Changing a minibinder against a Roseivivax DUF4376 protein

The target is a DUF4376 domain-containing protein from unclassified Roseivivax.

Target sequence: MITVERAPEQKAKAAAQVATDVNARITLERDRRLASGASFNVIGIADPVPLTGRPSDQTVYLALLMQAQALKAALNDTATITLRDGANHIHELTPDQVLQLIGQGQAWFEAVMVTSWAMKDGTAPFEAGPPDDLTDDAHWPPVFPASMAQAAGRFQRATT

Starting binder: MSREEKLLKSLAEFYQDVIDSANRTYEKIESGELKYSEEEIKLFDKNLENTLEFYESIYSFFTN

Backbone model:
């Protein structure tokens, strides 16, 4: 008597559900980090500038970046661009300051996206699968929200 | 080019842009075109170091 087990089909269905659930959890943690944003150091501004990364914020940042690039192409280093930061403080930024600020935000945003894709796709360093604890900051690109000395010490590359 | 390779290239370009901008500012300070107080120079140097360390930290996250 041939016993046709439903186990292989049920096992495949359960595994597909687990994989879908893990990818959804990766997306949720990624999007939480992006929306919360980070603070970035800007030359000429004493305190780090917080930026949030919601989709509507990103549209504004792109427009400001394009404006700064146009001013630089016109050799206008003194015109200012108004930016409202994630703490609702208003800044009048030079084109160079906008490029520095938004450039850091773009770099961090892309790093977070690339990390999430490596987790989902099982590429380096996640060849063994995504981390068990997705909320551990060690698995995600660093941020400099309040202390640059702490972040620099964690990597220990800048000074040998 | 992979997504990671594109990111690393972009990080290197941002890093170099920060260096180039800082060098233009130092040239203006040396020439007297831009007059910074001692405190303003300290702030400039600190912010520059932190910005460069930011890009280095992201770069190292993917290369180490």
């Amino acid at each position: 008597m041939i016993t046709v087990e439903r186990a292989p089909e049920q096992k495949a269905k359960a595994a597909a559900q687990v994989a879908t659930d893990v990818n959804a959890r990766i997306t949720l943690e990624r999007d939480r980090r992006l929306a919360s944003g980070a603070s970035f150091n800007v030359i000429g501004i004493a305190d780090p500038v917080p930026l949030t990364g919601r989709p509507s914020d990103q549209t504004v940042y792109l427009a400001l970046l394009m404006q700064a690039q146009a001013l630089k192409a016109a050799l206008n280093d003194t015109a200012t661009i108004t930016l409202r930061d994630g703490a609702n403080h208003i800044h009048e930024l030079t084109p160079d300051q906008v490029l520095q600020l938004i450039g850091q935000g773009q770099a961090w945003f892309e790093a977070v996206m690339v990390t999430s894709w490596a987790m989902k796709d099982g590429t380096a360093p996640f060849e063994a699968g995504p981390p068990d604890d997705l909320t551990d900051d060690a698995h995600w690109p660093p941020v400099f929200p309040a202390s640059m000395a702490q972040a620099a010490g964690r990597f220990q590359r800048a000074t040998t | 080019m992979s997504r990671e390779e594109k990111l690393l290239k972009s990080l290197a370009e941002f890093y170099q842009d920060v260096i180039d901008s800082a060098n233009r500012t130092y040239e203006k300070i040396e020439s007297g075109e831009l007059k910074y107080s001692e405190e303003e120079i300290k702030l400039f140097d600190k912010n520059l170091e932190n910005t460069l360390e930011f890009y280095e930290s992201i770069y190292s996250f993917f290369t180490n």

All structures and binding outcomes described here are computed, and none has been measured in a lab.

The first step, N47S/F61W, is expected to hurt. On the binder's second helix, Asn47 hydrogen-bonds to the target backbone at Val42 and Ile45, whereas the shorter serine bonds to Gly44. Trp61 keeps Phe61's packing against target residues His139 through Pro142 and adds a hydrogen bond to Thr115. Either change could be responsible, and the starting design remains the current lead.

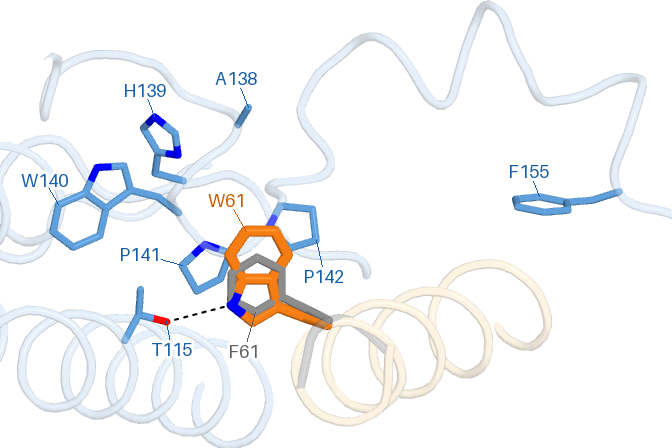
F61W, with the old side chain in gray, the new one in orange and target residues, including Thr115 and Trp140, in blue. In every panel, a dashed line is a polar contact in that particular model; the discussion ignores those that don't recur across predictions.

R3K/S57D is predicted to destabilize the complex severely. Arg3, on the binder's first helix, rests on target Trp117 and forms a salt bridge with Asp121, while binder Ser57 grazes target Pro142 and Phe144. The variant cannot be placed reliably, but lysine may stack less well, and aspartate may dislike its nonpolar neighbors.

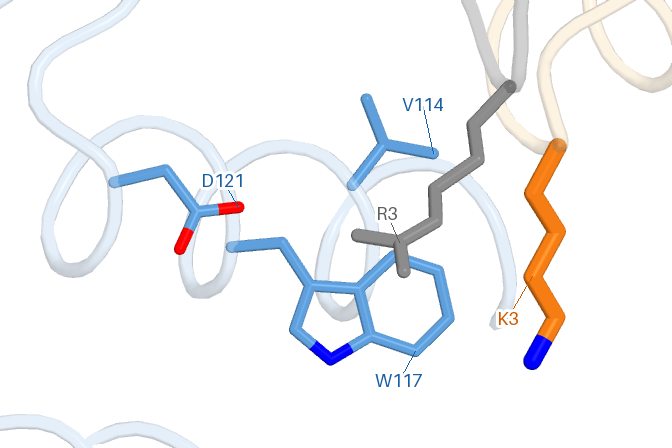
R3K overlaid on the current lead's pose, near target Trp117 and Asp121.

Next, Y55F/T63W is predicted to diminish binding sharply. Without its hydroxyl, binder residue 55 still touches target Gln104 and Ala107 but cannot bond to the Gln104 backbone. Binder position 63 has no lasting contact before or after. The binder also shifts and picks up other contacts, so the missing bond may not be the cause.

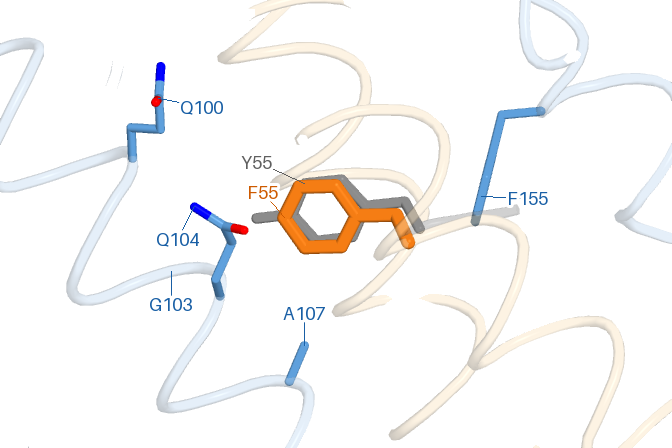
Y55F beside target Gln104 and Ala107.

F14Y/N64Q is expected to make little difference and is not kept. Either ring at position 14, on the binder's first helix, lies against target Gly103 and Ala107, and the binder's terminal residue stays out of the interface.

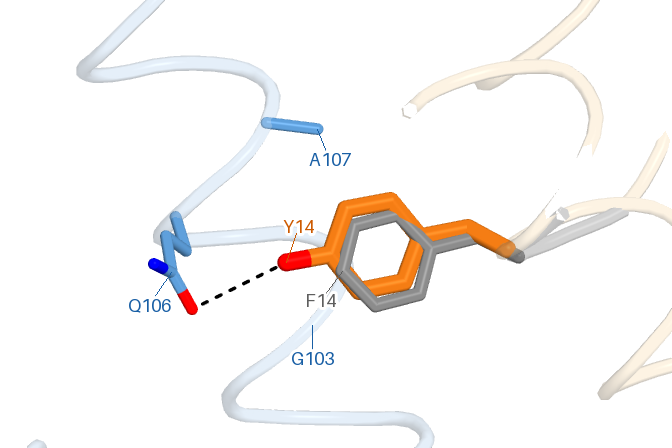
F14Y with target Gly103, Gln106 and Ala107.

The N47Q/E53L step is expected to hurt badly, and it yields no trustworthy bound structure. Glutamine lengthens the binder side chain that bonds to the target loop around Val42, while leucine replaces a glutamate skimming target Phe144 and Met148. Their effects cannot be separated.

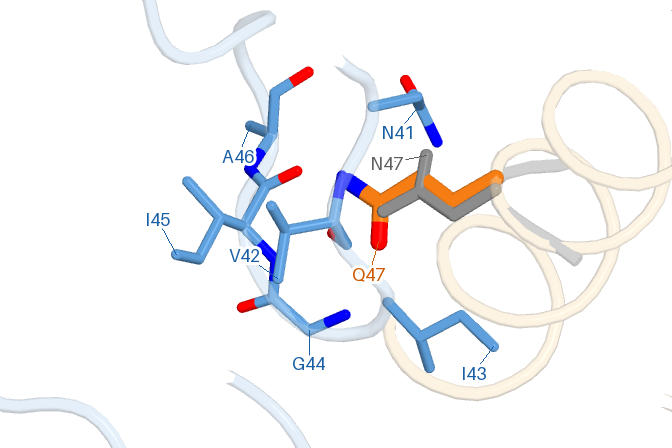
N47Q superimposed on the current lead, beside target Asn41 through Ala46.

F54P/F61Y is predicted to destabilize the complex greatly, leaving its geometry uncertain. Binder Phe54 normally nestles among target Phe40, Gln104, Trp108 and Phe144. Proline removes that aromatic ring and probably distorts the second helix, while tyrosine adds a polar hydroxyl to the binder's ring at 61.

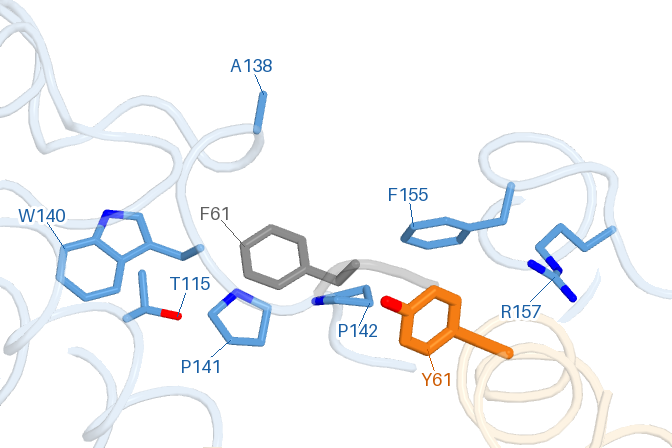
F61Y placed in the current lead's pose, near target Thr115, Trp140 and Pro142.

T51S/N64P is predicted to diminish binding. On the binder's second helix, Ser51 preserves threonine's hydrogen bond to the backbone of target Asn41 and also bonds to its side chain. Binder position 64 remains unengaged. These contacts do not explain the decline, though losing threonine's methyl group may matter.

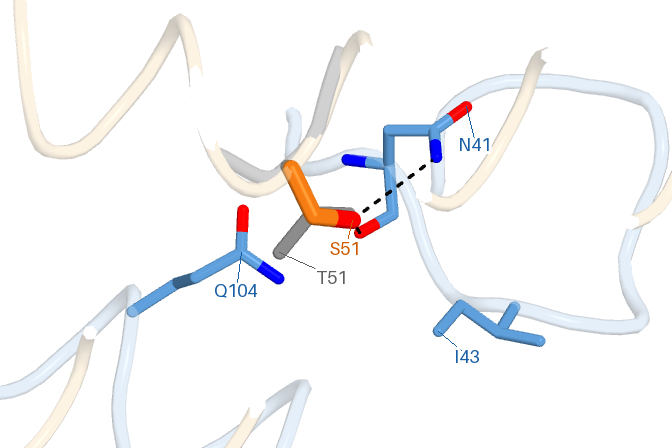
T51S among target Asn41, Ile43 and Gln104.

Together, F54M/F61E are expected to hurt a great deal. No dependable pose emerges, but flexible methionine plausibly fits the target's aromatic pocket less well than phenylalanine, and glutamate brings a charge to the largely nonpolar patch around target Trp140.

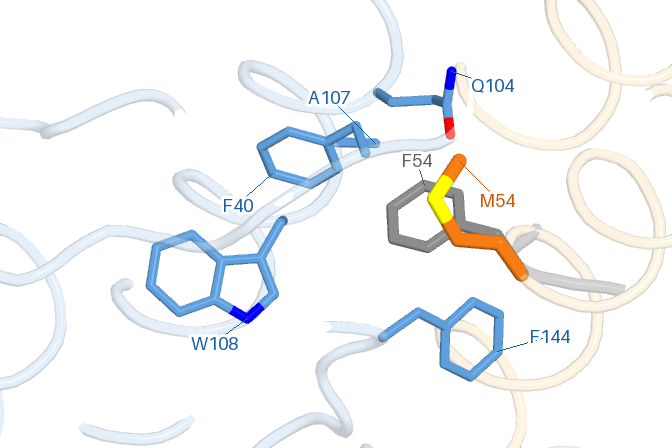
F54M overlaid on the current lead, with target Phe40, Trp108 and Phe144.

F54Y/F61Y is predicted to diminish binding steeply. The binder gains only a hydroxyl on each ring, yet it no longer settles convincingly on the target. Perhaps the site by target Trp108, the one by Trp140, or both cannot accommodate a polar tip.

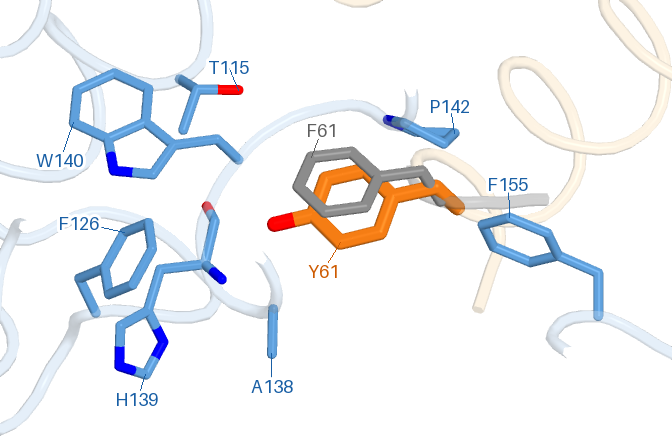
F61Y superimposed on the current lead, near target Thr115, Phe126 and Trp140.

The next step, F54S/S60R, is predicted to destabilize the complex heavily, with no clear binding mode. Binder Ser60 has no regular partner on the target, so suspicion falls on position 54, where a small, polar serine would leave the aromatic pocket mostly empty.

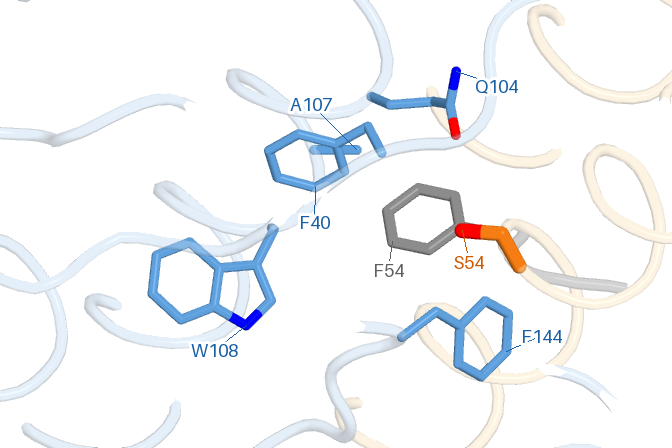
F54S set into the current lead's pose, among target Phe40, Trp108 and Phe144.

R24K/F61Y is expected to hurt severely, and the variant's placement is unresolved. Arg24, on the binder's first helix, sits near target Lys72, and lysine would preserve that pairing of like charges. Tyrosine at binder position 61 has now failed alongside different changes, suggesting that its hydroxyl is unwelcome.

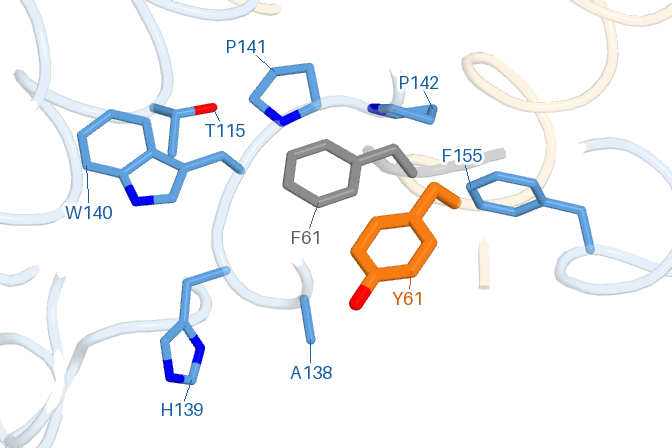
F61Y laid over the current lead, beside target Thr115 and His139 through Pro142.

L7D/F54L is predicted to diminish binding drastically. Leu7, on the binder's first helix, leans on target Glu110, Ala111 and Val114, where aspartate would sacrifice nonpolar contact and risk repulsion. Leucine at binder position 54 is hydrophobic but lacks a flat aromatic face. Without a credible pose, both explanations are inferences.

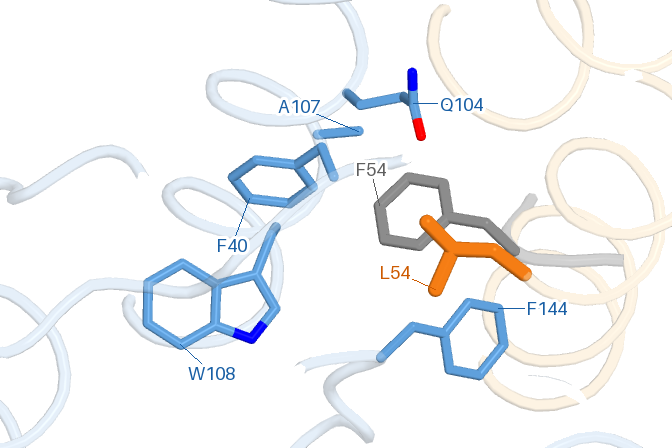
F54L overlaid on the current lead, near target Phe40, Trp108 and Phe144.

F14Q/S57A is predicted to boost binding, and it becomes the current lead. Binder Gln14 only brushes target Gly103 and Ala107, where phenylalanine made fuller contact, and binder Ala57 just reaches target Pro142. Elsewhere, binder Phe54 gains contact with target Ala107, and binder Asn47 trades its bond to the target's Val42 backbone for one to Gly44. The binder also loses Arg3's salt bridge and Tyr55's hydrogen bond. These mixed contacts offer no clear explanation, although alanine may steady the second helix.

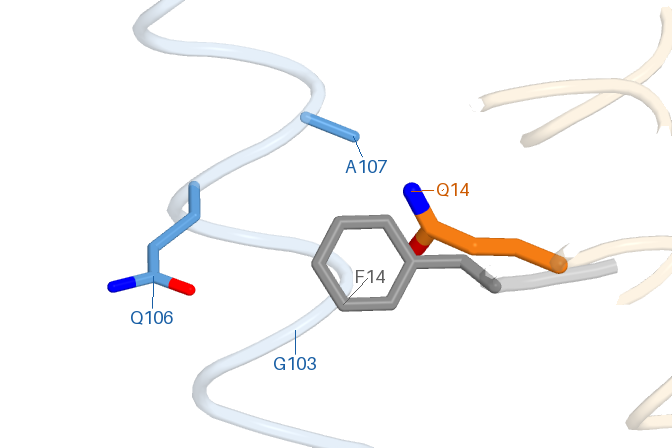
F14Q beside target Gly103, Gln106 and Ala107.

On this new background, R3Y/F61W is expected to hurt greatly. Binder Tyr3 lies against target Trp117 as arginine does, but has no charge to offer nearby Asp121. Binder Trp61 hydrogen-bonds to target Thr115 and reaches Ala138 while losing Pro142, which suggests that the larger ring sits differently.

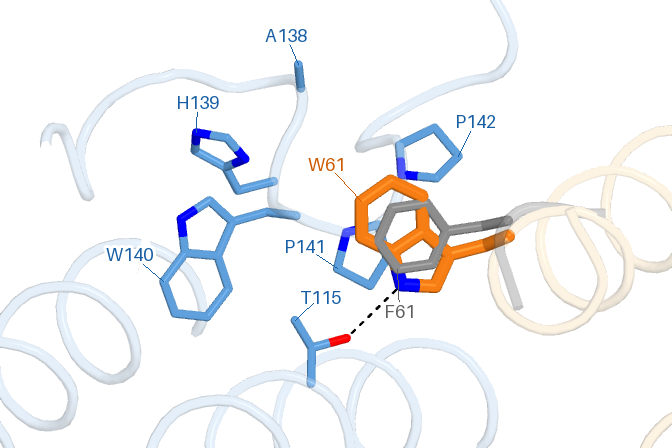
F61W with target Thr115 and Ala138 through Pro142.

L7K/F54M is predicted to destabilize the complex strongly, and no reliable arrangement is found. Lysine could in principle pair with target Glu110, but it replaces a leucine suited to Ala111 and Val114. Methionine again deprives the binder of the ring facing target Trp108.

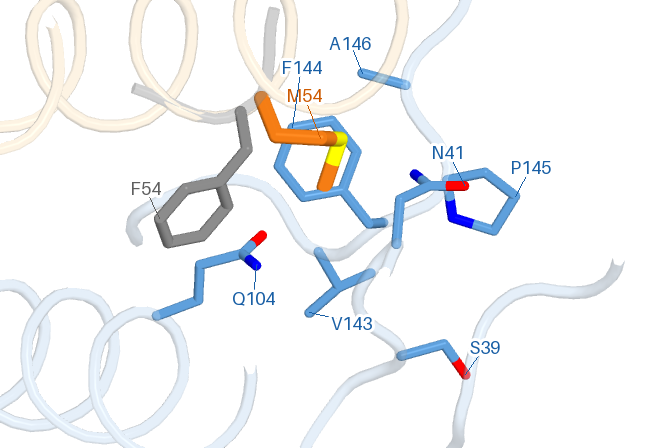
F54M superimposed on the current lead, near target Asn41, Gln104 and Phe144.

N47Q/F61H is predicted to diminish binding. Binder Gln47 keeps asparagine's bonds to the target loop and adds others at Asn41 and Val42, but binder Leu43 loses touch with target Ala46. Binder His61 bonds to target Thr115 while giving up His139. The added hydrogen bonds may not repay the lost packing.

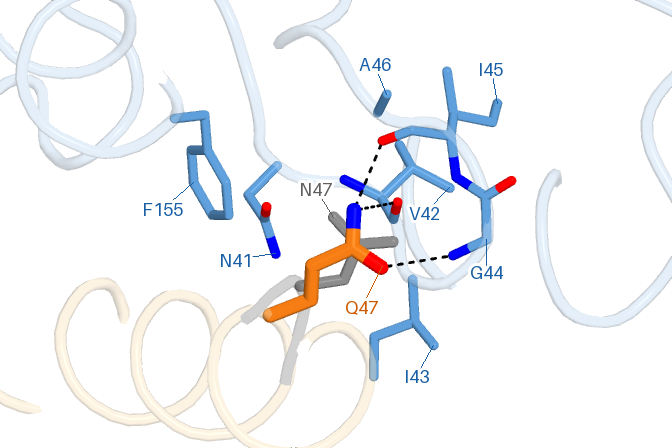
N47Q along target Asn41 through Ala46.

K42E/T51I is predicted to stabilize the complex, and both changes join the current lead. Binder Thr51 has only glancing contact with target Asn41, Ile43 and Gln104, whereas isoleucine presses against them and reaches Gln100. Binder Arg3 also regains its salt bridge to target Asp121. Binder position 42 has no persistent contact either way, so better filling at 51 is the likelier explanation. That fits the earlier setback with the smaller serine, though neither step isolates the position.

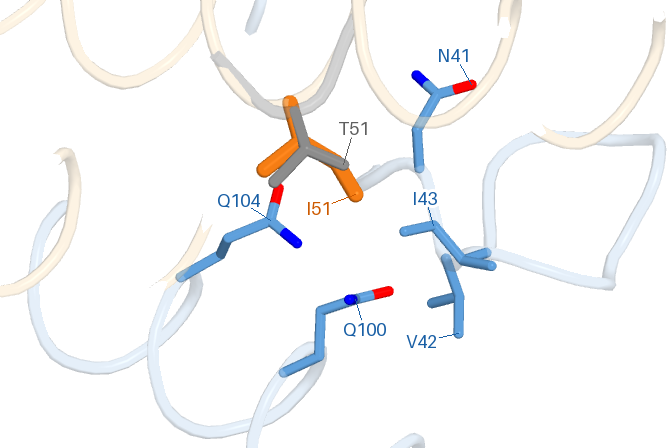
T51I among target Asn41, Ile43, Gln100 and Gln104.

S10R/F61W is expected to hurt badly. Replacing an unengaged serine on the binder's first helix, Arg10 forms a salt bridge with target Glu110, and binder Trp61 again bonds to target Thr115. However, the pose moves, and binder Asn47, Leu48 and Asn50 lose interactions with target Ile45, Phe155 and Asn41, respectively. The new polar contacts seem to come at the expense of the second helix's fit.

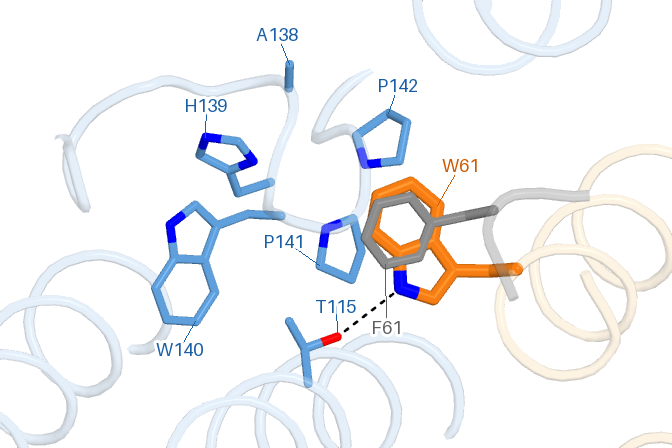
F61W near target Thr115, His139, Trp140 and Pro142.

The best design overall carries F14Q/K42E/T51I/S57A, which together are predicted to boost binding greatly over the start, with a confidently modelled interface.

Final binder: MSREEKLLKSLAEQYQDVIDSANRTYEKIESGELKYSEEEIELFDKNLENILEFYEAIYSFFTN

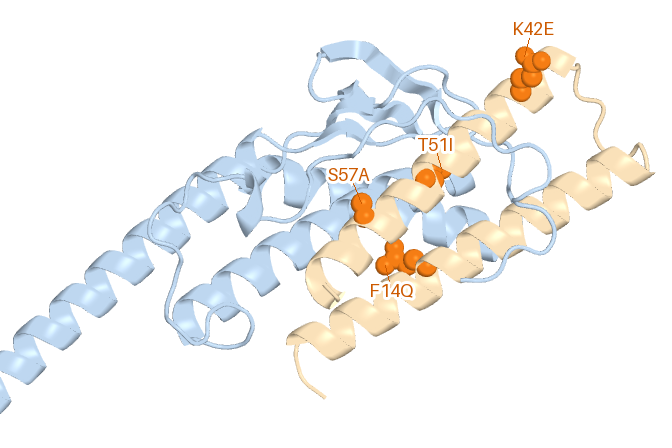
The whole final complex, with the target in pale blue, the binder in pale orange and side chains that differ from the start as orange spheres.

For this target, the predictions favor a mostly hydrophobic face along the binder's second helix. Phenylalanine is preferred at 54, among target Phe40, Trp108 and Phe144, and at 61, against target His139 through Pro142. Every variant replacing either ring fares worse, although each carries a second change. Binder position 51 appears to suit a branched nonpolar side chain such as isoleucine, and 47 an asparagine that bonds to the target's loop backbone. The binder's Tyr55, Ile58 and Phe62 extend the packing.

On the binder's first helix, the favored design keeps leucine at 7 by target Val114 and arginine at 3 by target Trp117 and Asp121. A ring at binder position 14 is dispensable, at least alongside Ala57. The predictions argue against putting charges on nonpolar patches, proline within a helix, or larger or more polar rings at 54 and 61. Several variants gain a hydrogen bond or salt bridge and are still predicted to bind less well, so a new polar contact is best judged by what happens to the fit around it.